Mutations in a minibinder against a YCII-related domain-containing protein

The site on this target posed a mixed chemical problem. Its helical surface was rich in alanine, which offers little to grip and cannot hydrogen-bond through its side chain. Beside the alanines lay acidic residues, which are costly to strip of water, and a loop carrying a methionine. The target was a YCII-related domain-containing protein from Hyphomicrobiales, possibly a single domain of it, and the binder was a 69-residue helical minibinder.

Target sequence: MLIVRLAYNAPGKENERAQNLAAHSAHLRSGMAKLLQSGPIYAADGERVGALIVFDAQDFAEVEAFSAADPFVSSGVYNEVRLMRWEKTIG

Starting binder: SIIEELLRLALRYLENPTEESRRAFKEAAREALKANKSKARRAMQLYSQYDSMSREEYLRRAEEILRSS

Nothing was measured: all structures were computed, and each effect on binding reflects how a structure prediction model rated the interface.

In the starting complex, the binder's second helix ran from target Gly31 and Met32 to target Asp59 and Ala61. Its third helix lay along target Ala65, Ala68 and Ala69 and reached target Ser74. Each mutant was built on and compared with the reference, the best design up to that point. Below, residues belong to the binder unless marked as the target's.

(1) Gln45Asn shortened a third-helix side chain that had rested against target Ser74. The mutant was predicted to bind far worse. Asn45 kept no steady contact, and distant contacts went too: Tyr13 and Arg22 left target Met32, and Arg30 left target Ala61. Such scattered losses suggested that the whole binder had shifted.

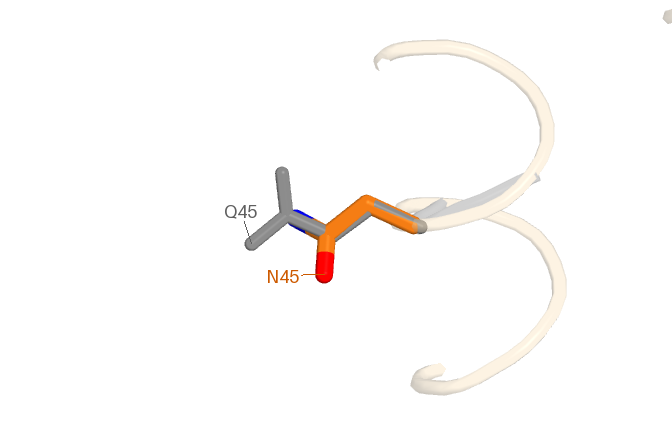
Gln45Asn, with the old binder laid onto the new pose and no target residue near enough to draw; close-ups show old side chains in gray, new ones in orange and target residues in blue. Dashes in these pictures mark polar contacts in a single prediction; some don't hold up in repeat predictions, and the text doesn't count them.

(2) Lys26Glu + Tyr47Thr changed two helices. Lys26 had hydrogen-bonded to the backbone of target Gly31, lain against target Met32 and formed a salt bridge with target Glu62, while Tyr47 had covered target Ala69. The calculation strongly disfavored the pair, and the binder could not be placed reliably. Glutamate would face a like charge and threonine would have less reach, so either could have been responsible.

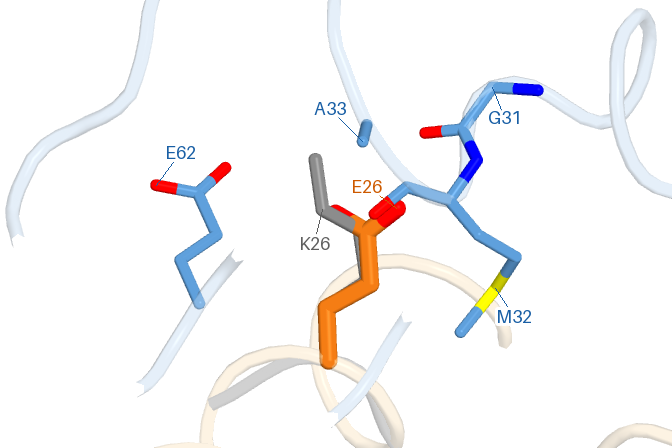
Lys26Glu, laid onto the earlier pose, with target Gly31, Met32, Ala33 and Glu62.

(3) Arg22Ile + Gln45Leu made two polar positions hydrophobic. Arg22 had lain against target Gly31 and Met32, and Gln45 against target Ser74. The mutant was predicted to bind much more weakly. Ile22 kept both partners, but Leu45 only grazed target Ala68 and Ser74. Target Met32 gained Met44 and Tyr47 as neighbors and lost Tyr13. Together with mutant 1, this hinted that Gln45 mattered, although Ile22 could not be cleared.

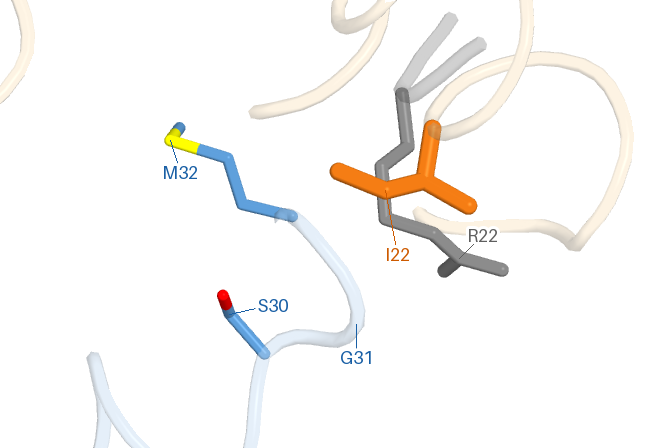
Arg22Ile with target Ser30, Gly31 and Met32.

(4) Gln49Arg + Tyr50Phe altered the end of the third helix and the following loop. Gln49 had brushed target Ser74, and Tyr50 had made no lasting contact. The mutant was predicted to bind better and became the reference. Arg49 hydrogen-bonded to the backbone of target Ser74, while Phe50 stayed off the target. Arginine's long reach to a backbone carbonyl was a plausible explanation, but neither mutation was tested alone.

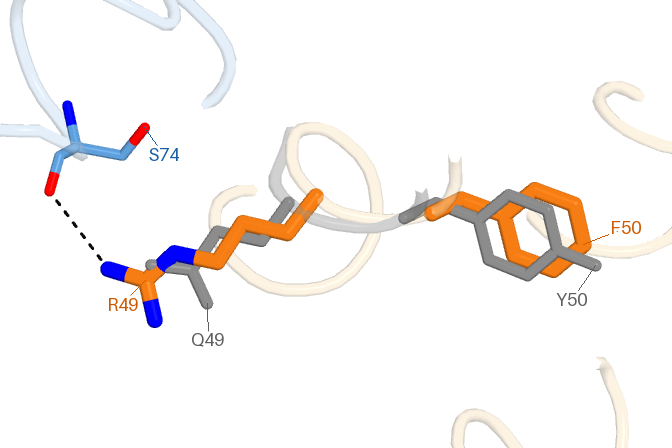
Gln49Arg + Tyr50Phe with target Ser74.

(5) Ala29Val enlarged a second-helix residue that had lightly touched target Ala65. By the model, this mutant was far less likely to bind, and its position on the target became uncertain. The two alanines probably marked a close approach between helices, with no room for a branched side chain. Valine is also a poorer helix former than alanine.

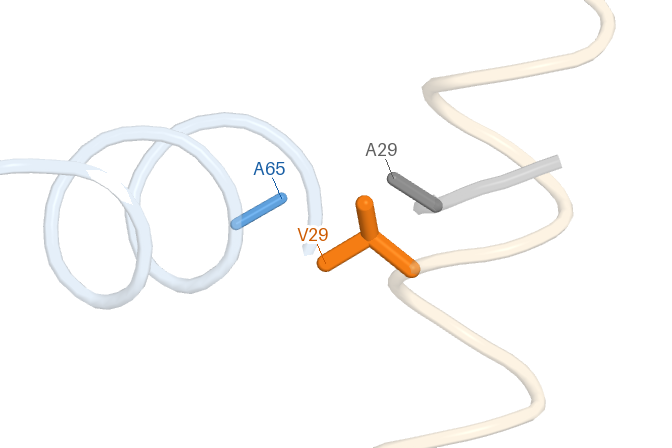
Ala29Val with target Ala65.

(6) Phe25Trp + Arg49Leu replaced the ring that lay on target Met32 and the arginine bonded to the backbone of target Ser74. The pair was predicted to impair binding severely, and no dependable complex emerged. Tryptophan may have been too large, and leucine could not donate the hydrogen bond, but the two effects were not separated. The reference was unchanged.

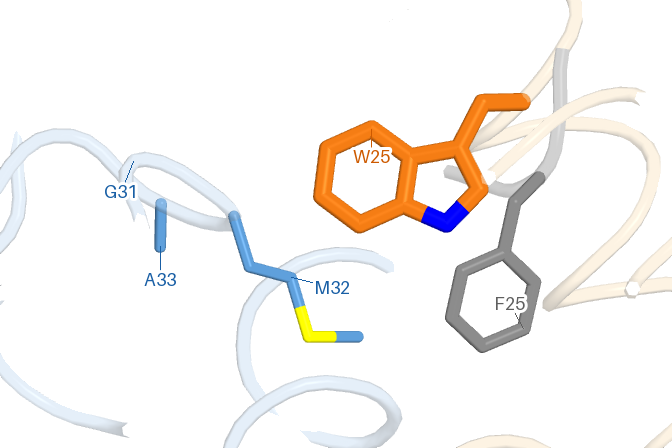
Phe25Trp with target Gly31, Met32 and Ala33.

(7) Phe25Trp + Lys26Met + Ala29Val fell on one face of the second helix. Phe25 and Lys26 had flanked target Met32, Lys26 had bonded to the backbone of target Gly31, and Ala29 had grazed target Ala65. The mutant was predicted to bind far worse, with no well-defined pose. Ala29Val alone had been enough for such a result, so little could be inferred about the other two mutations.

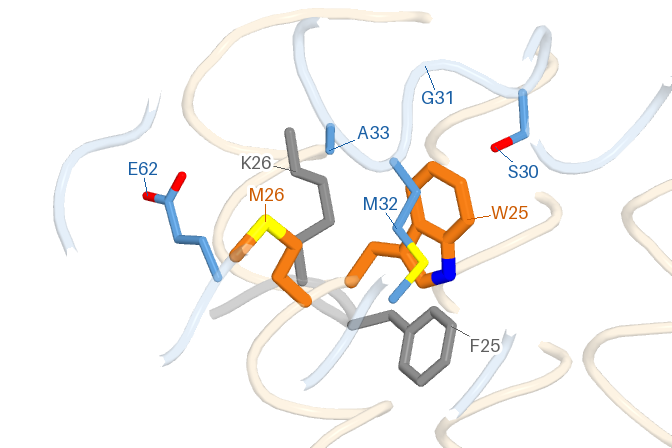
Lys26Met + Phe25Trp with target Ser30, Gly31, Met32, Ala33 and Glu62.

(8) Lys37Leu + Ser48Asn changed both ends of the third helix. Lys37 had formed a salt bridge with target Glu64, and Ser48 had sat against target Ala69 while hydrogen-bonding to target Ser74. The mutant was strongly disfavored by the calculation, which found no convincing placement. Leucine could not pair with the acid, and asparagine may have been too bulky for the serine's position.

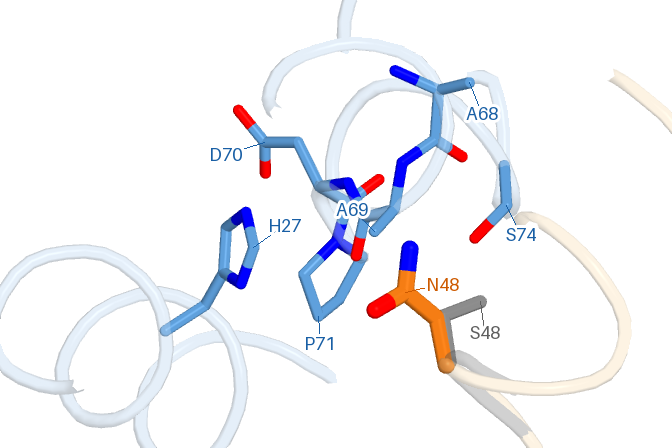
Ser48Asn, laid onto the earlier pose, with target His27, Ala68, Ala69, Asp70, Pro71 and Ser74.

(9) Arg30Met + Arg49Glu removed two positive charges. Arg30 had spanned target Gln58, Asp59, Ala61 and Glu62, forming a salt bridge with the aspartate, and Arg49 had bonded to the backbone of target Ser74. Much weaker binding was predicted, and the pose was unreliable. Neither replacement could make its predecessor's polar bond, and the shift toward negative charge probably suited this acidic site poorly.

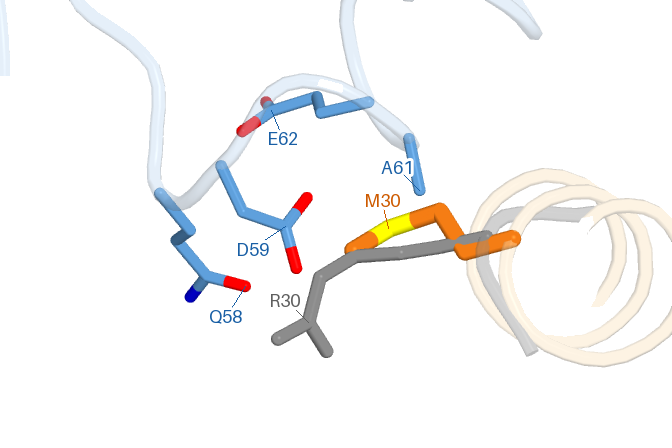
Arg30Met with target Gln58, Asp59, Ala61 and Glu62.

(10) Met44Trp replaced the third-helix residue that had stretched across target Ala65, Ala68 and Ala69. This single mutation was predicted to impair binding greatly and left the docking unresolved. A slim, flexible methionine can mold itself to a shallow patch of methyl groups, whereas the rigid indole probably held the helices apart.

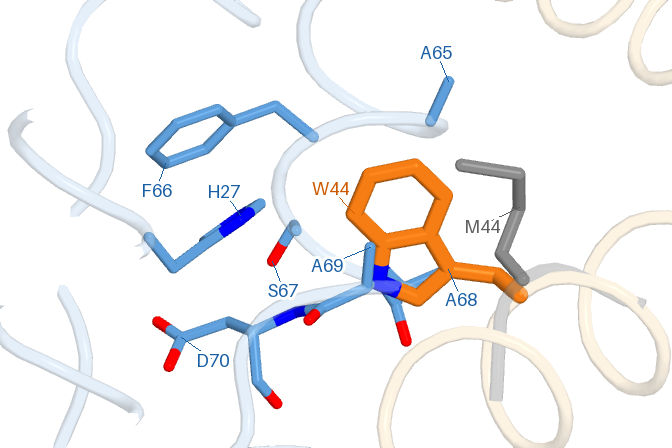
Met44Trp, laid onto the earlier pose, with target His27 and Ala65 through Asp70.

(11) Arg22Lys + Phe25Tyr + Arg41Asp combined two conservative mutations with a charge reversal. Arg22 had contacted target Gly31 and Met32, Phe25 target Met32, and Arg41, only faintly, target Ala68. The mutant was much less likely to bind, by the model, and had no trustworthy pose. A hydroxyl in a nonpolar contact or an added acid near an acidic surface might have been the cause, but no mutation was isolated.

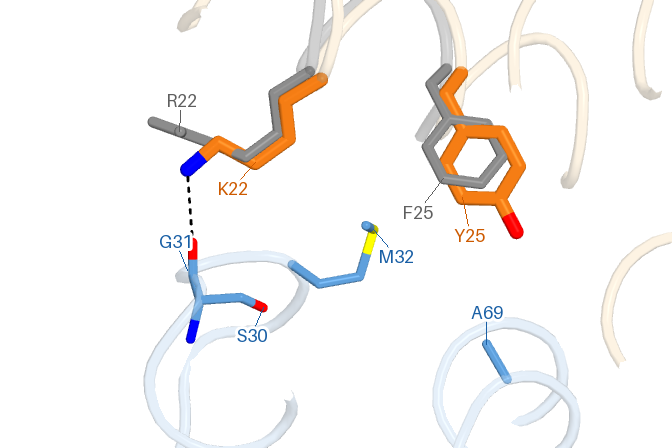
Arg22Lys + Phe25Tyr with target Ser30, Gly31, Met32 and Ala69.

(12) Lys37Ala + Arg41Lys + Met44Phe ran along the third helix. Lys37 had paired with target Glu64, Arg41 had skimmed target Ala68, and Met44 had covered target Ala65, Ala68 and Ala69. The mutant was predicted to bind far more weakly, and the model could not settle on a complex. A ring at position 44 recalled mutant 10, though loss of the salt bridge was also a possible cause.

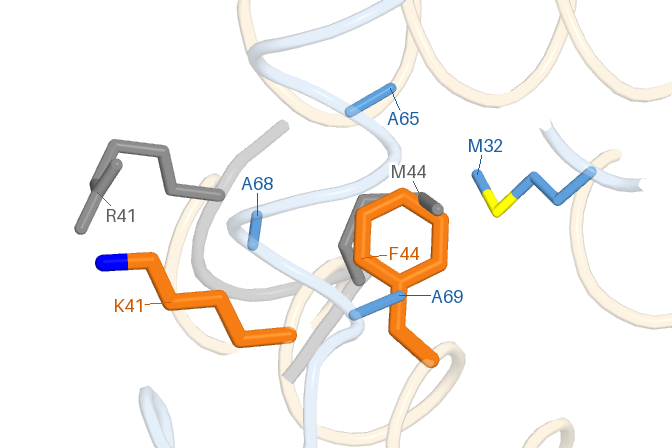
Met44Phe + Arg41Lys with target Met32, Ala65, Ala68 and Ala69.

(13) Phe25Leu exchanged the ring on target Met32 for a smaller aliphatic group. Predicted binding was essentially unchanged, and the reference was kept. Leu25 still lay against that methionine, although Met44 lost contact with target Ala65. Position 25 therefore seemed to need nonpolar surface rather than an aromatic ring as such.

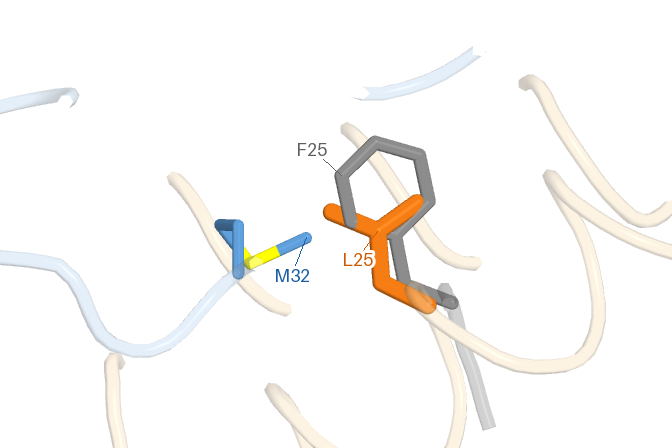
Phe25Leu with target Met32.

(14) Arg30Lys kept the charge of the residue that had paired with target Asp59 and lain across target Gln58, Ala61 and Glu62. The calculation strongly disfavored it and gave no reliable binding mode. Charge alone was apparently insufficient. Arginine's broad, flat guanidinium can donate several hydrogen bonds while covering nearby atoms, which lysine's shorter side chain probably could not match.

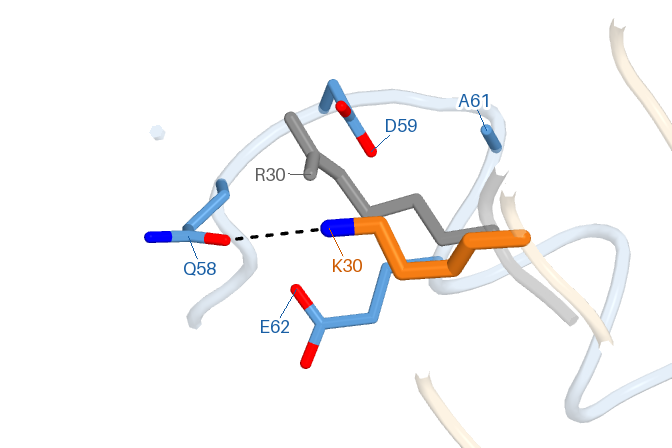
Arg30Lys with target Gln58, Asp59, Ala61 and Glu62.

(15) Arg12Glu + Leu14Ala + Arg22Leu changed two first-helix residues with no steady target contact, along with the arginine beside target Gly31 and Met32. The mutant was predicted to bind more tightly and became the reference. Leu22 kept both contacts, Tyr47 replaced Tyr13 against target Met32, and Glu12 and Ala14 stayed off the target. Leucine plausibly suited the methionine and favored the helix more than the isoleucine of mutant 3, but its contribution was not isolated.

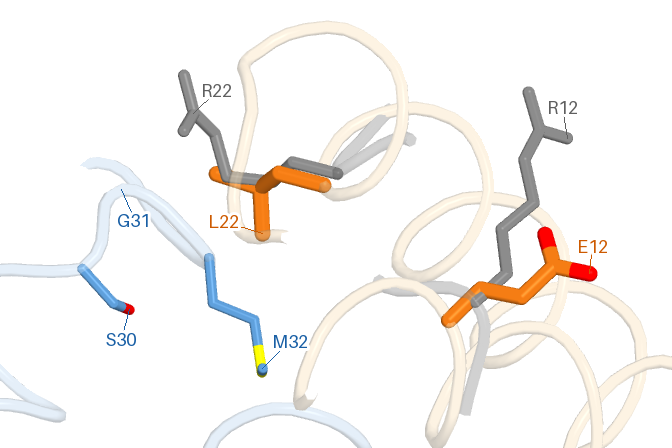
Arg22Leu + Arg12Glu with target Ser30, Gly31 and Met32.

(16) Leu22Arg + Lys26Asn + Arg49Gln included two reversions. Leu22 and Lys26 had both lain on target Met32, with Leu22 touching target Gly31 and Lys26 bonding to its backbone. Arg49 by now only brushed target Ser74. The mutant was predicted to bind far worse. Arg22 bonded to the backbone of target Gly31 but left target Met32, Asn26 touched that methionine and bonded to its backbone, and Gln49 remained marginal. The new hydrogen bonds perhaps failed to offset poorer nonpolar cover.

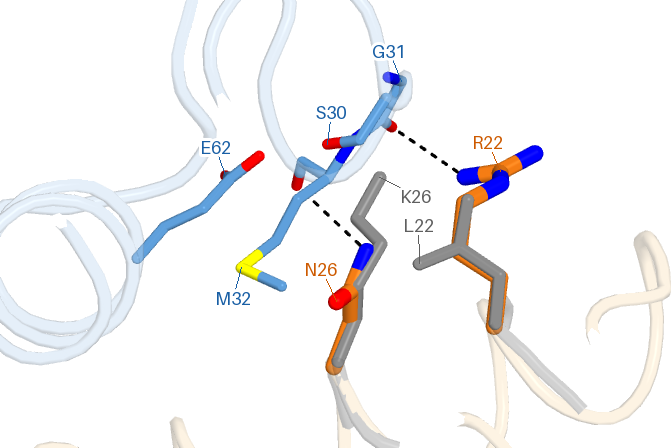
Leu22Arg + Lys26Asn with target Ser30, Gly31, Met32 and Glu62.

(17) Leu33Phe enlarged the second-helix residue that had rested on target Ala61, Glu64 and Ala65. It was predicted to improve binding and was carried forward in the new reference. Phe33 touched the same three residues, so the gain probably came from fuller coverage of the two methyl groups and the glutamate's hydrocarbon stem. Unlike position 44, this spot appeared to have room for a ring.

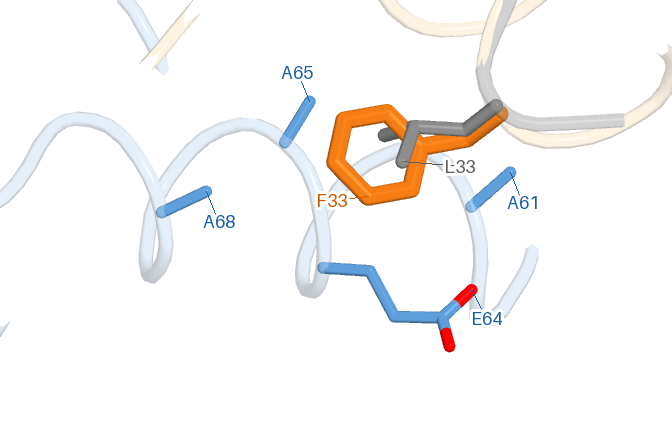
Leu33Phe with target Ala61, Glu64, Ala65 and Ala68.

(18) Glu4Arg + Leu7Phe + Ala29Gly changed two first-helix residues away from the interface and the alanine that had grazed target Ala65. The calculation rated the mutant about level with the reference, which was retained. Arg4 and Phe7 made no steady contacts, and Gly29 still grazed the same residue. Phe33 gained target Ala68, while Lys26 lost its bond to target Gly31. Position 29 seemed to tolerate shrinking better than enlargement.

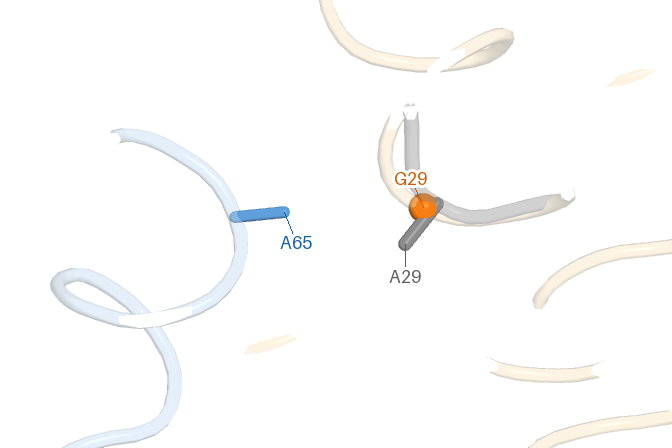
Ala29Gly with target Ala65.

(19) Leu22Tyr + Met44Phe introduced rings where Leu22 had met target Gly31 and Met32 and where Met44 had crossed target Ala65, Ala68 and Ala69. By the model, the mutant was far less likely to bind, and it could not be docked with confidence. Every mutant with a ring at position 44 had fared similarly, which made crowding there a likely cause, although Tyr22 may have contributed.

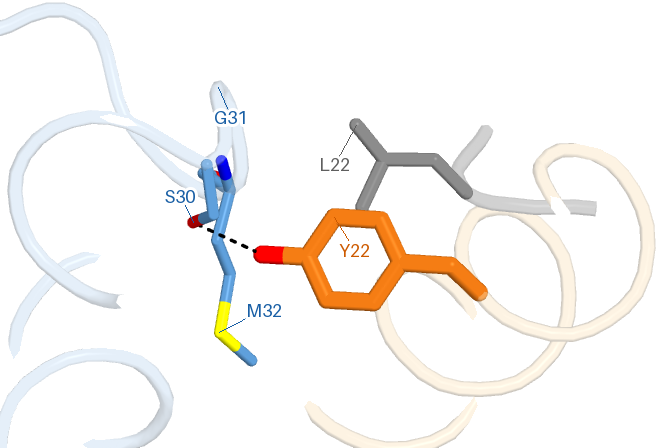
Leu22Tyr with target Ser30, Gly31 and Met32.

The best design was mutant 17, which carried Arg12Glu + Leu14Ala + Arg22Leu + Leu33Phe + Gln49Arg + Tyr50Phe. It was predicted to bind far better than the starting binder, and its interface was modelled with confidence.

Final binder: SIIEELLRLALEYAENPTEESLRAFKEAAREAFKANKSKARRAMQLYSRFDSMSREEYLRRAEEILRSS

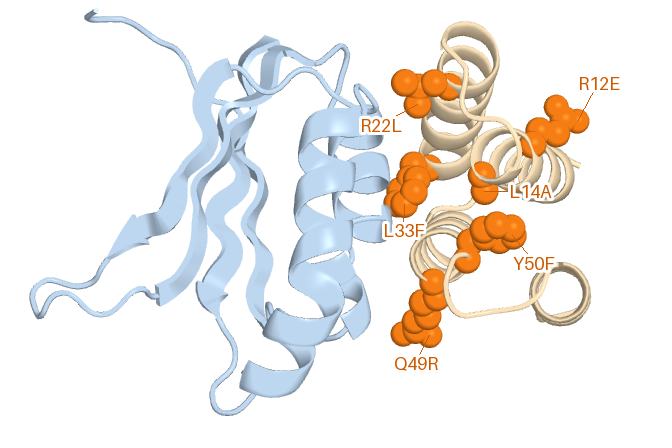
The final complex, with the target in pale blue, the binder in pale orange and side chains that differ from the start as orange spheres.

The predictions favored closely fitted nonpolar contacts bordered by basic residues. Around target Met32, they favored Leu22, phenylalanine or leucine at 25, and Tyr47, with Lys26 reaching the backbone of target Gly31. Over the target's alanines, size mattered: phenylalanine at 33, flexible methionine at 44, and nothing larger than alanine at 29.

At the acidic edge, the calculation specifically preferred arginine at 30, which shared target Asp59 with Lys34, while Lys37 paired with target Glu64. Near target Ser74, the favored design had Ser48 as a small hydrogen-bonding partner and kept Gln45 and Arg49, though neither was a firm contact in the final model. Support for residues 22, 26, 37 and 47 to 49 came only from contacts and combined mutations, and position 34 was never varied.

The predictions argued most directly against valine at 29, lysine at 30, tryptophan at 44 and asparagine at 45. Less directly, they disfavored phenylalanine at 44 and the removal of positive charges facing the target's acids.